# Side-chain swaps in an antibody Fv against GpW

The target is the GpW protein of Paracoccus chinensis: MALSYDEEVELRAAIPALRLAIVSGTLRVTYDGKTVEYRSIAEMKEALRYAEDTLGRPARPSAIRFTSSKGF

The starting binder is an antibody Fv: VH: QVQLVQSGAEVKKPGSSVKVSCKASGGTLSNYYISWVRQAPGQGLEWMGGIFPRFSTTNYAQKFQGRVTITADESTSTAYMELSSLRSEDTAVYYCARDVTKSHLPGVVGNFALAIWGQGTTVTVSS VL: QSALTQPASVSASPGQSITISCTGTSSDVRGSNYVSWYQQHPGKAPKLLIFDVSKRPSGVSHRFSGSKSGNTASLTISGLQAEDEADYYCASPISFNELVFGTGTKVTVL

In silico complex, binder last:
Amino acid sequence: MALSYDEEVELRAAIPALRLAIVSGTLRVTYDGKTVEYRSIAEMKEALRYAEDTLGRPARPSAIRFTSSKGF
Amino acid sequence: QVQLVQSGAEVKKPGSSVKVSCKASGGTLSNYYISWVRQAPGQGLEWMGGIFPRFSTTNYAQKFQGRVTITADESTSTAYMELSSLRSEDTAVYYCARDVTKSHLPGVVGNFALAIWGQGTTVTVSS
Amino acid sequence: QSALTQPASVSASPGQSITISCTGTSSDVRGSNYVSWYQQHPGKAPKLLIFDVSKRPSGVSHRFSGSKSGNTASLTISGLQAEDEADYYCASPISFNELVFGTGTKVTVL
């Protein structure tokens, strides 16, 4: 399933914010112009894994994808 | 314009269950947190719980834990709230509402800004 | 479920300004930037007026403004009009996954 541009931007912004929040033990995370609240560090780690896995999936030939580096 | 259209009024006996539907028209529920709020006659608003449909993440108010079940069907853009073991004090108007917060990540519960409301579903529990 | 405290009623004449308070007994209101305000006319669903303490959705009159100080959030209605006669509710999360509404305030336009 191909990512929309808005989804890719959100996931890329979320990764560093989630990593920082996990290390600091905070459950309120701000990224991509929004603040998101999590129940636990475990759920934040799950969200982080989801974002990393989703961005790491092989590119699909659904549109011209010039570089995934847009949004890095 | 996104509209939330709820199922029709219901009359129920004590001890039974009710399931109210909430369908998005002109938009989607999938990436938005959906809350359920009730209002007994002459009373204020009471949050019951909510769901983030994309990831099926649910949260319930402590008062309703064990009696309420909230679900969603992304293919029909419909959320559902089921309340079991009904009592006369469950007589109320039940609303669904969509939060302003959009997310593509699991675990989000929204910022609790309920921007779009359904028309309400009256549930009457008569003894 | 805890409730946020609001005055039961407020009344004023057309053109005046009113302020509705919303006070929590917990730190959630004090530490939260997610206070929202809702207007409800009789027989109608609530309508979002203010979110994130002070932000107005598009289509909401600039006569409505929100603020917060300490454990108290406030909704101000300036230039009061007849159609502002309604019930008003604040709301704030009391935890990461539970929302609580205020007790509600009936506004009467004299």

The site on the target has a helical part, including acidic E7 and E10 and hydrophobic L11, A47, Y50 and A51, and a strand part, including Y31 and K34 to Y38, followed by loop residue R39. The binder's heavy-chain CDR3 spans both parts. Heavy-chain CDR2 meets target E7, R39 and Y50, and light-chain Y34 meets target T35.

Numbering runs sequentially along each chain. Every structure and effect described here is computed, not measured. Each variant is compared with the incumbent, the best design so far.

## Heavy-chain K to P at position 102 and N to H at position 111

If we introduce these CDR3 swaps, does binding go down?

Result: No, predicted binding holds steady, and the incumbent stays. Proline keeps lysine's backbone hydrogen bond to target K34. Position 111 remains marginal, brushing target K34 instead of T35.

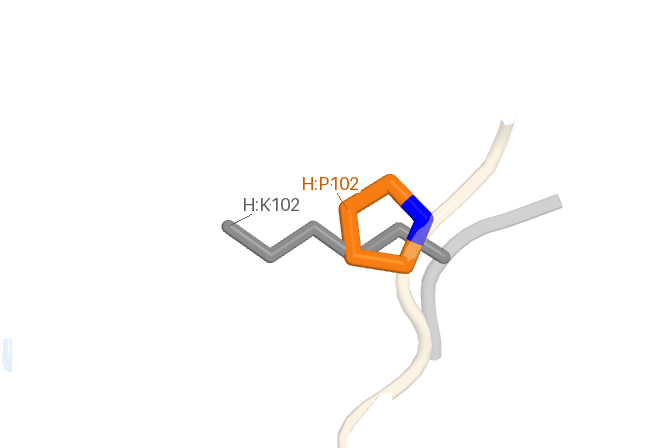
Heavy-chain K to P at position 102, old side chain gray and new orange, with no target residue (blue in other close-ups) near enough to draw. Each close-up shows one of several predicted models, with close polar atoms joined by dashes; only those that persist from model to model count as bonds in the text.

## Heavy-chain H to L at position 104

Would this CDR3 swap strengthen the binder's grip?

Result: No, modelled binding stays roughly where it was, and the swap is dropped. Leucine loses histidine's hydrogen bonds to target E10 but still lies against E7 and E10, adding L11. The pose shifts, and new hydrogen bonds, from heavy-chain V109 to target E37 and light-chain Y34 to target R28, may compensate.

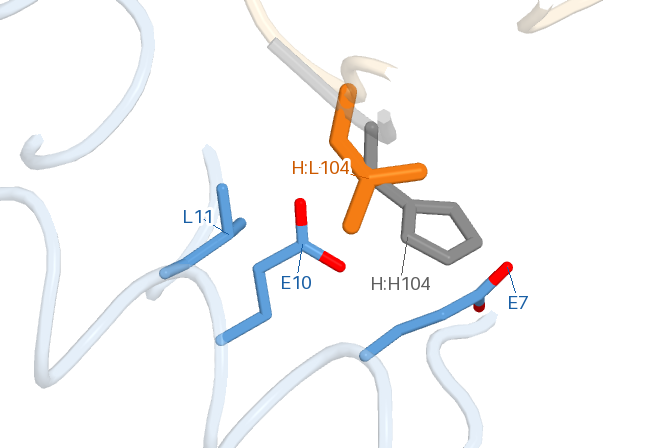
Heavy-chain H to L at position 104, with target E7, E10 and L11.

## Heavy-chain G to P at position 107, light-chain F to K at position 96

Does the binder attach better after these swaps?

Result: No, it is predicted to attach about as before, so neither is kept. Heavy-chain 107 still only grazes the target. Lysine, in light-chain CDR3, rests against target L27 and E37, where phenylalanine merely brushed E37, yet the extra contact brings no clear gain.

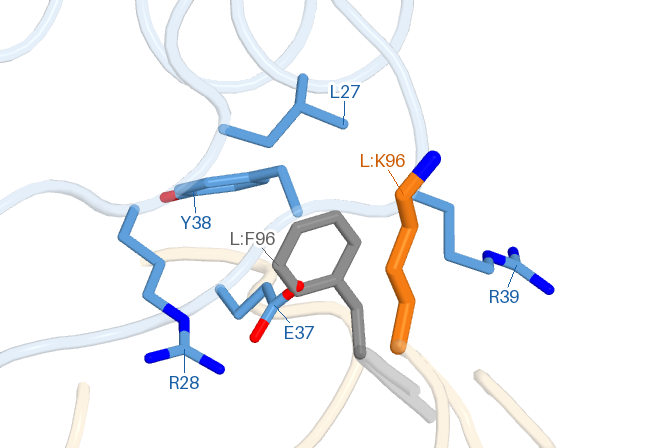
Light-chain F to K at position 96, with target L27, R28 and E37 to R39.

## Heavy-chain P to F at position 106, light-chain F to L at position 96

Does this pair leave binding better or worse than the incumbent's?

Result: Worse, by prediction. Proline sits against target A47 and Y50, while light-chain F96 hardly reaches the target. The variant cannot be placed reliably, so blaming the lost proline is only an inference.

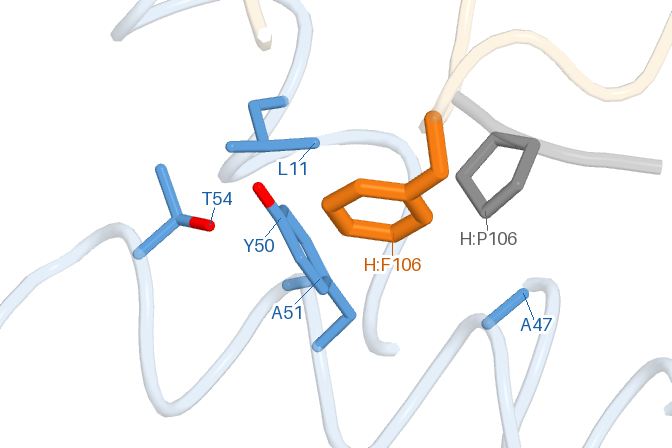
Heavy-chain P to F at position 106, with target L11, A47, Y50 and A51.

## Heavy-chain T to Q at position 58

Could this CDR2 swap cost the binder some grip?

Result: No, the computed grip stays as before, as does the incumbent. Threonine's backbone hydrogen bond to target R39 disappears and glutamine finds no lasting partner, suggesting that the bond matters little.

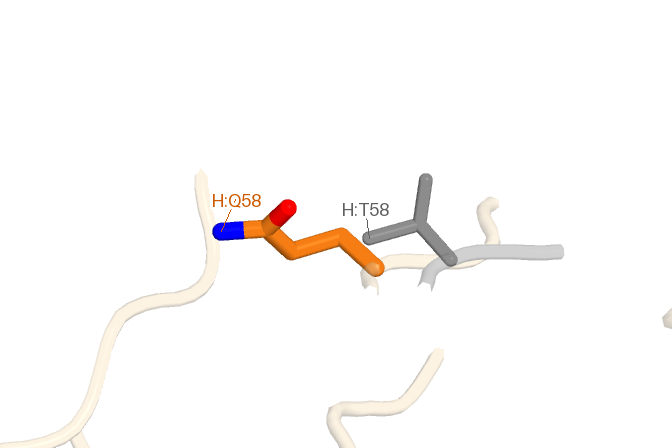
Heavy-chain T to Q at position 58, with no target residue near enough to draw.

## Heavy-chain F to L at position 55 and P to M at position 106

If we make both swaps, does binding go down?

Result: Yes, predicted binding drops. In the incumbent both rings lean on target Y50, and proline also on A47. Flexible replacements may fit this helical surface less well, but the variant's pose is uncertain and neither swap is isolated.

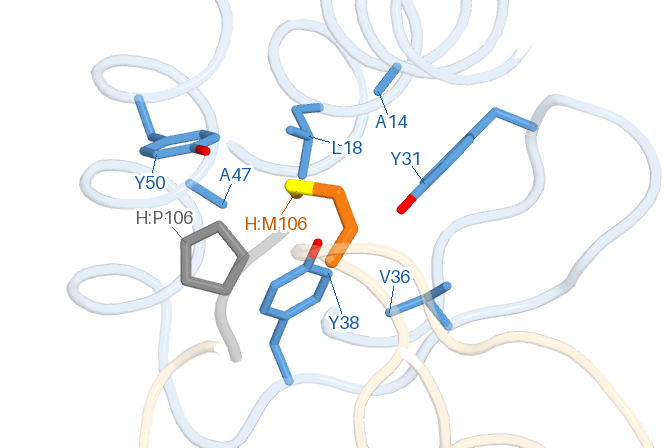
Heavy-chain P to M at position 106, laid onto the incumbent's pose, with target residues including Y38, A47 and Y50.

## Heavy-chain V to R at position 108

Would arginine at this CDR3 position strengthen the grip?

Result: Yes, it strengthens predicted binding, and this variant becomes the incumbent. Valine's contact with target V36 gives way to a backbone-to-backbone hydrogen bond with E37, and heavy-chain T101 settles against target K34. The benefit may come from better alignment with the target strand, since arginine shows no salt bridge.

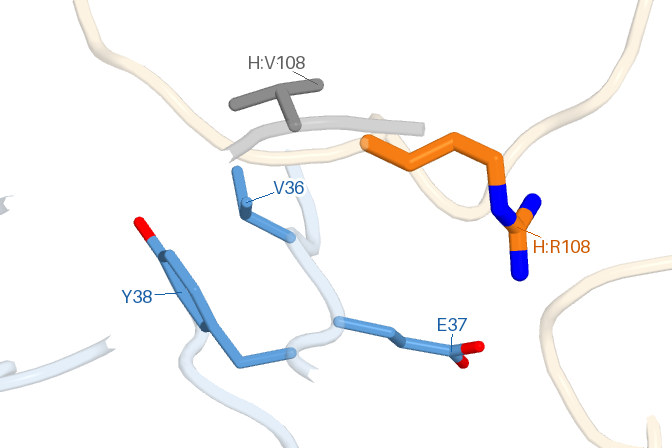
Heavy-chain V to R at position 108, with target V36, E37 and Y38.

## Heavy-chain N to F at position 59 and P to A at position 106

After these swaps, does the binder attach better than before?

Result: No, it is expected to attach less well. Asparagine only skims target R39, whereas the incumbent's proline touches A47 and Y50 and makes a backbone hydrogen bond to Y38. No dependable pose emerges. Losing proline's rigidity could unsettle the loop, though the added phenylalanine may also contribute.

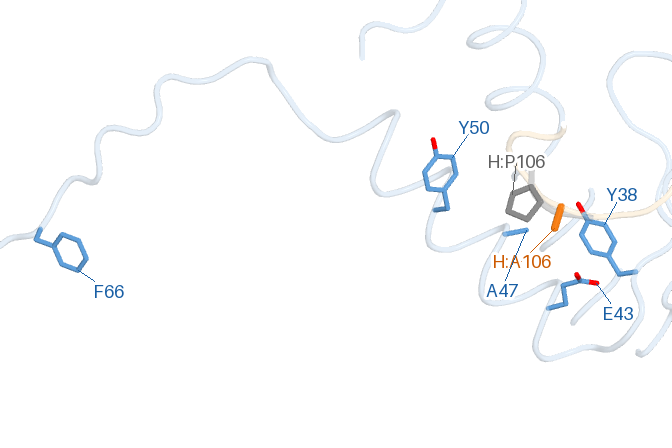
Heavy-chain P to A at position 106, with target Y38, E43, A47 and Y50.

## Heavy-chain H to Y at position 104, light-chain N to D at position 97

Is binding better or worse with this pair?

Result: Better in the prediction, and both swaps are carried forward. Tyrosine spreads across target D6, E7 and E10, keeping the backbone hydrogen bond to E10 while giving up histidine's other bond there. Aspartate forms a salt bridge with target R39, where asparagine had no stable contact. Either could explain the gain, which comes despite some lost packing at target Y50 and T35.

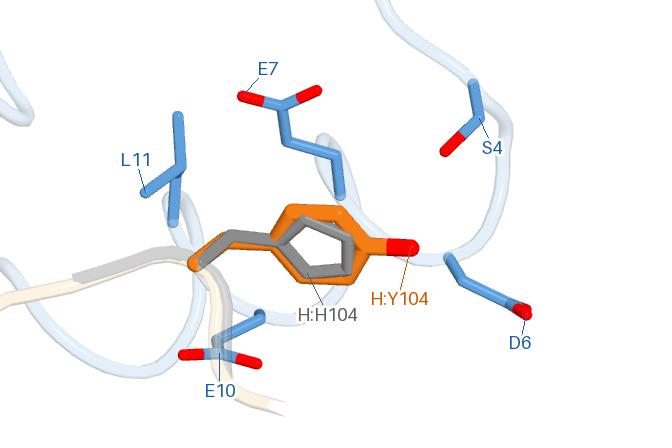
Heavy-chain H to Y at position 104, with target S4, D6, E7, E10 and L11.

## Heavy-chain F to D at position 55, light-chain F to W at position 96

Could replacing these phenylalanines cost some grip?

Result: Yes, the modelled grip loosens greatly. In the incumbent, heavy-chain F55 meets target Y50, and light-chain F96 now lies along target E37, Y38 and R39. Aspartate may be a poor partner for an aromatic ring, and tryptophan may be too bulky, but there is no trustworthy pose to check either idea.

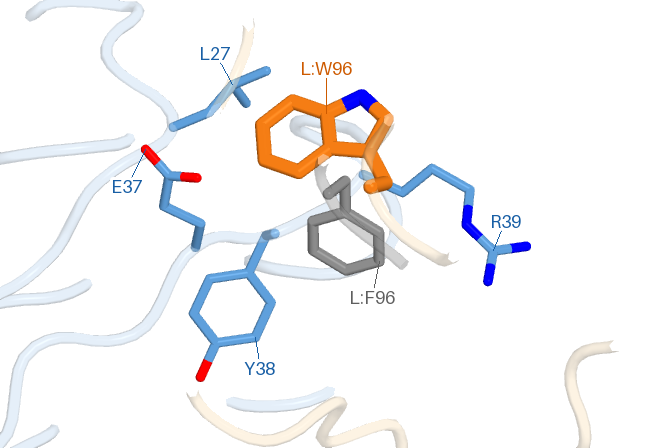
Light-chain F to W at position 96, with target L27 and E37 to R39.

## Heavy-chain Y to L at position 104 and V to I at position 109

If we introduce this pair, does binding fall?

Result: Yes, computed binding falls. Leucine trades target D6 for L11, while isoleucine, like valine, only grazes the target strand. Heavy-chain K102 gains a salt bridge to target E7, but heavy-chain S103 loses its hydrogen bond to target E10 and heavy-chain L105 leaves target Y31. The contacts point tentatively to position 104.

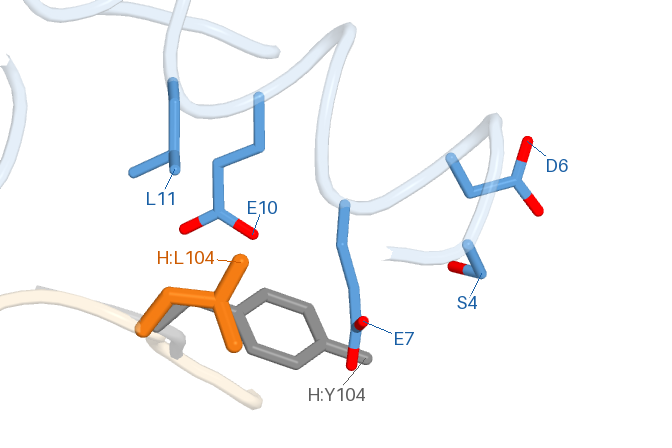
Heavy-chain Y to L at position 104, with target S4, D6, E7, E10 and L11.

## Light-chain F to D at position 96

Would aspartate here strengthen the binder's hold?

Result: No, it weakens the predicted hold. Phenylalanine covers target E37, Y38 and R39, whereas aspartate makes no persistent contact. This lone swap suggests that the packing matters, and that a short acid cannot supply it beside acidic E37.

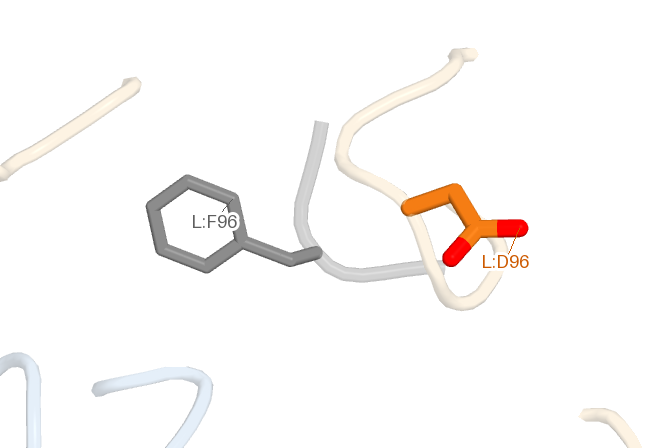
Light-chain F to D at position 96, the incumbent laid onto the new pose, with no target residue near enough to draw.

## Heavy-chain T to V at position 58, light-chain F to D at position 96

Does the binder attach better with these swaps together?

Result: No, it is predicted to attach far less well than the incumbent. Valine makes a backbone hydrogen bond to target R39, which threonine now only brushes. Aspartate gives up phenylalanine's packing and sits close to target E37, where the negative charges probably repel.

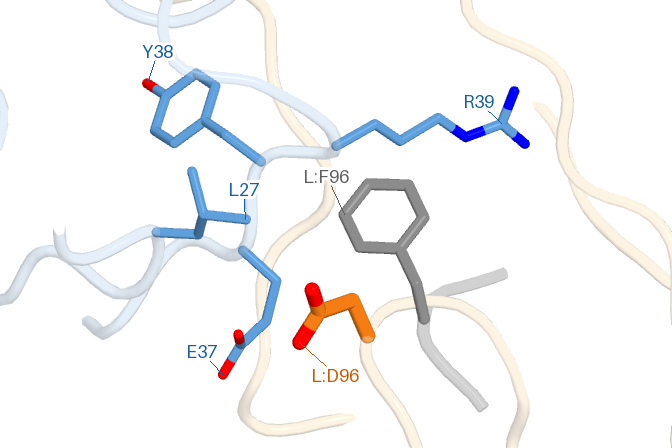
Light-chain F to D at position 96, with target L27 and E37 to R39.

## Heavy-chain G to L at position 110, light-chain F to I at position 96

Do these swaps leave binding better or worse?

Result: Better, as modelled, making this the new incumbent. Leucine keeps glycine's backbone pairing with target T35 and adds packing against R28 and E37, whose charged side chains have nonpolar stems. Isoleucine preserves phenylalanine's contacts with target E37 to R39. Heavy-chain N111 gains hydrogen bonds to the target backbone at G33 and T35, and light-chain Y34 regains packing on target T35. The two swaps' shares cannot be separated.

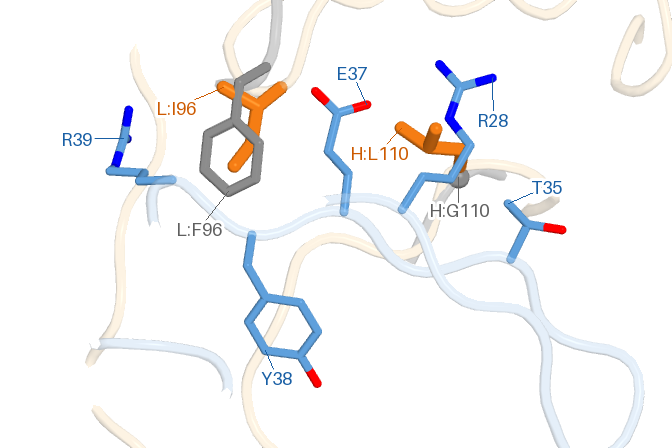
Heavy-chain G to L at position 110 and light-chain F to I at position 96, with target R28, T35 and E37 to R39.

## Heavy-chain Y to L at position 104

Could this swap alone cost the binder some grip?

Result: Yes, the predicted grip loosens. Leucine keeps target E7 and E10 but again exchanges D6 for L11. The salt bridge to target E7 passes from heavy-chain R54 to heavy-chain K102. Tyrosine's reach to target D6, which leucine and histidine both lack, may explain its advantage.

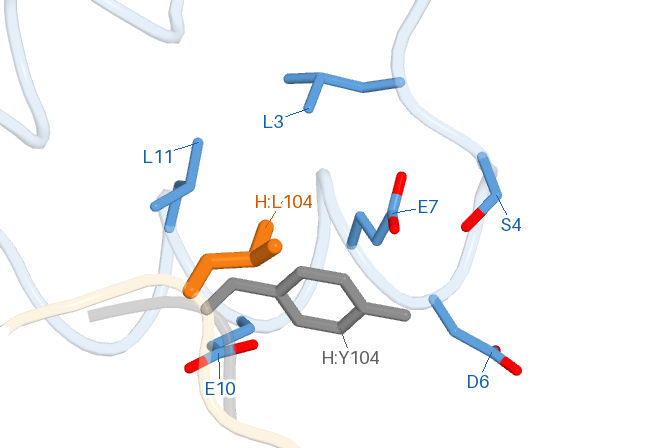
Heavy-chain Y to L at position 104, with target L3, S4, D6, E7, E10 and L11.

## Heavy-chain P to R at position 106 and V to G at position 109

With these CDR3 swaps, does binding go down?

Result: Yes, computed binding drops sharply. Arginine keeps the backbone bond to target Y38 and gains a salt bridge to E46, but loses proline's contact with A47. Position 109 stays peripheral. Heavy-chain R54 and N111 lose their links to target E7 and G33, respectively. Removing proline while adding glycine may make the loop too flexible.

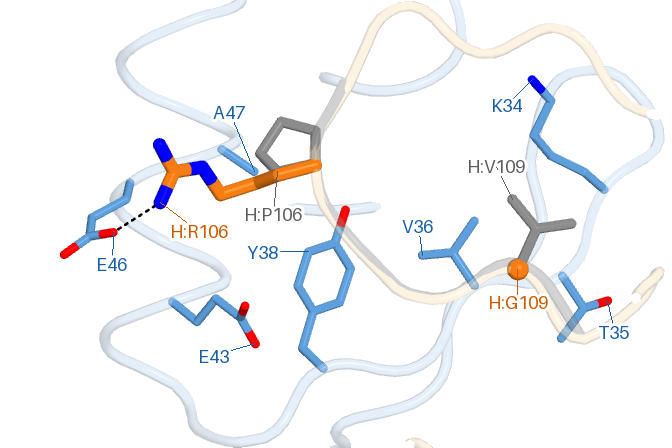
Heavy-chain P to R at position 106 and V to G at position 109, with target K34 to V36, Y38, E46 and A47.

## Light-chain I to L at position 94

Would this CDR3 swap tighten the grip?

Result: No, predicted binding is about level, and the incumbent stays. Neither side chain holds a contact with the target. Heavy-chain R54 loses its salt bridge to target E7 and light-chain I96 leaves target Y38, without evident cost.

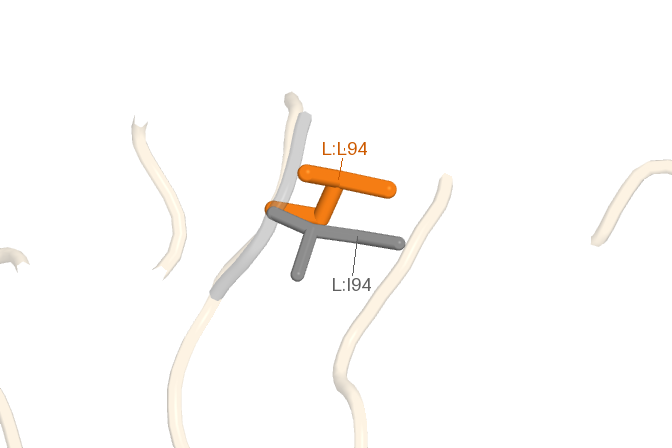
Light-chain I to L at position 94, the incumbent laid onto the new pose, with no target residue near enough to draw.

## The final design and what GpW wants

The best design overall is: VH: QVQLVQSGAEVKKPGSSVKVSCKASGGTLSNYYISWVRQAPGQGLEWMGGIFPRFSTTNYAQKFQGRVTITADESTSTAYMELSSLRSEDTAVYYCARDVTKSYLPGRVLNFALAIWGQGTTVTVSS VL: QSALTQPASVSASPGQSITISCTGTSSDVRGSNYVSWYQQHPGKAPKLLIFDVSKRPSGVSHRFSGSKSGNTASLTISGLQAEDEADYYCASPISIDELVFGTGTKVTVL

It carries heavy-chain H to Y at position 104, V to R at position 108 and G to L at position 110, plus light-chain F to I at position 96 and N to D at position 97. Its predicted binding is far better than the starting binder's, and its interface is modelled with confidence.

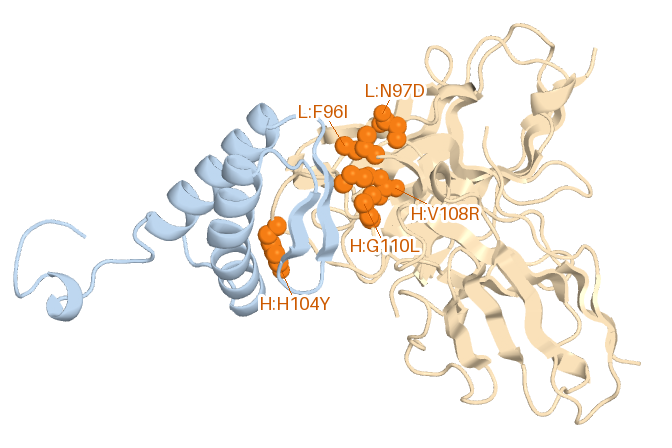
The final complex, target pale blue and binder pale orange, with side chains that differ from the start as orange spheres.

The predictions favor a heavy-chain CDR3 that bridges the target's helices and strands. Against the helices, they favor tyrosine at heavy-chain 104, covering target D6, E7 and E10. Heavy-chain F55, L105 and P106 supply nonpolar contact around target A47, Y50 and A51, although L105 is never varied.

Along the strands, they favor arginine at heavy-chain 108, its backbone paired with target E37. Leucine at heavy-chain 110, a moderately sized hydrophobic residue at light-chain 96 and an acid at light-chain 97 facing target R39 also appear to suit the site, though the swaps kept there each arrive with a partner.

The predictions argue against aspartate at light-chain 96 and against trading heavy-chain Y104 for leucine. They also favor keeping heavy-chain F55 and P106: every variant replacing either fares worse, although none tests that swap alone.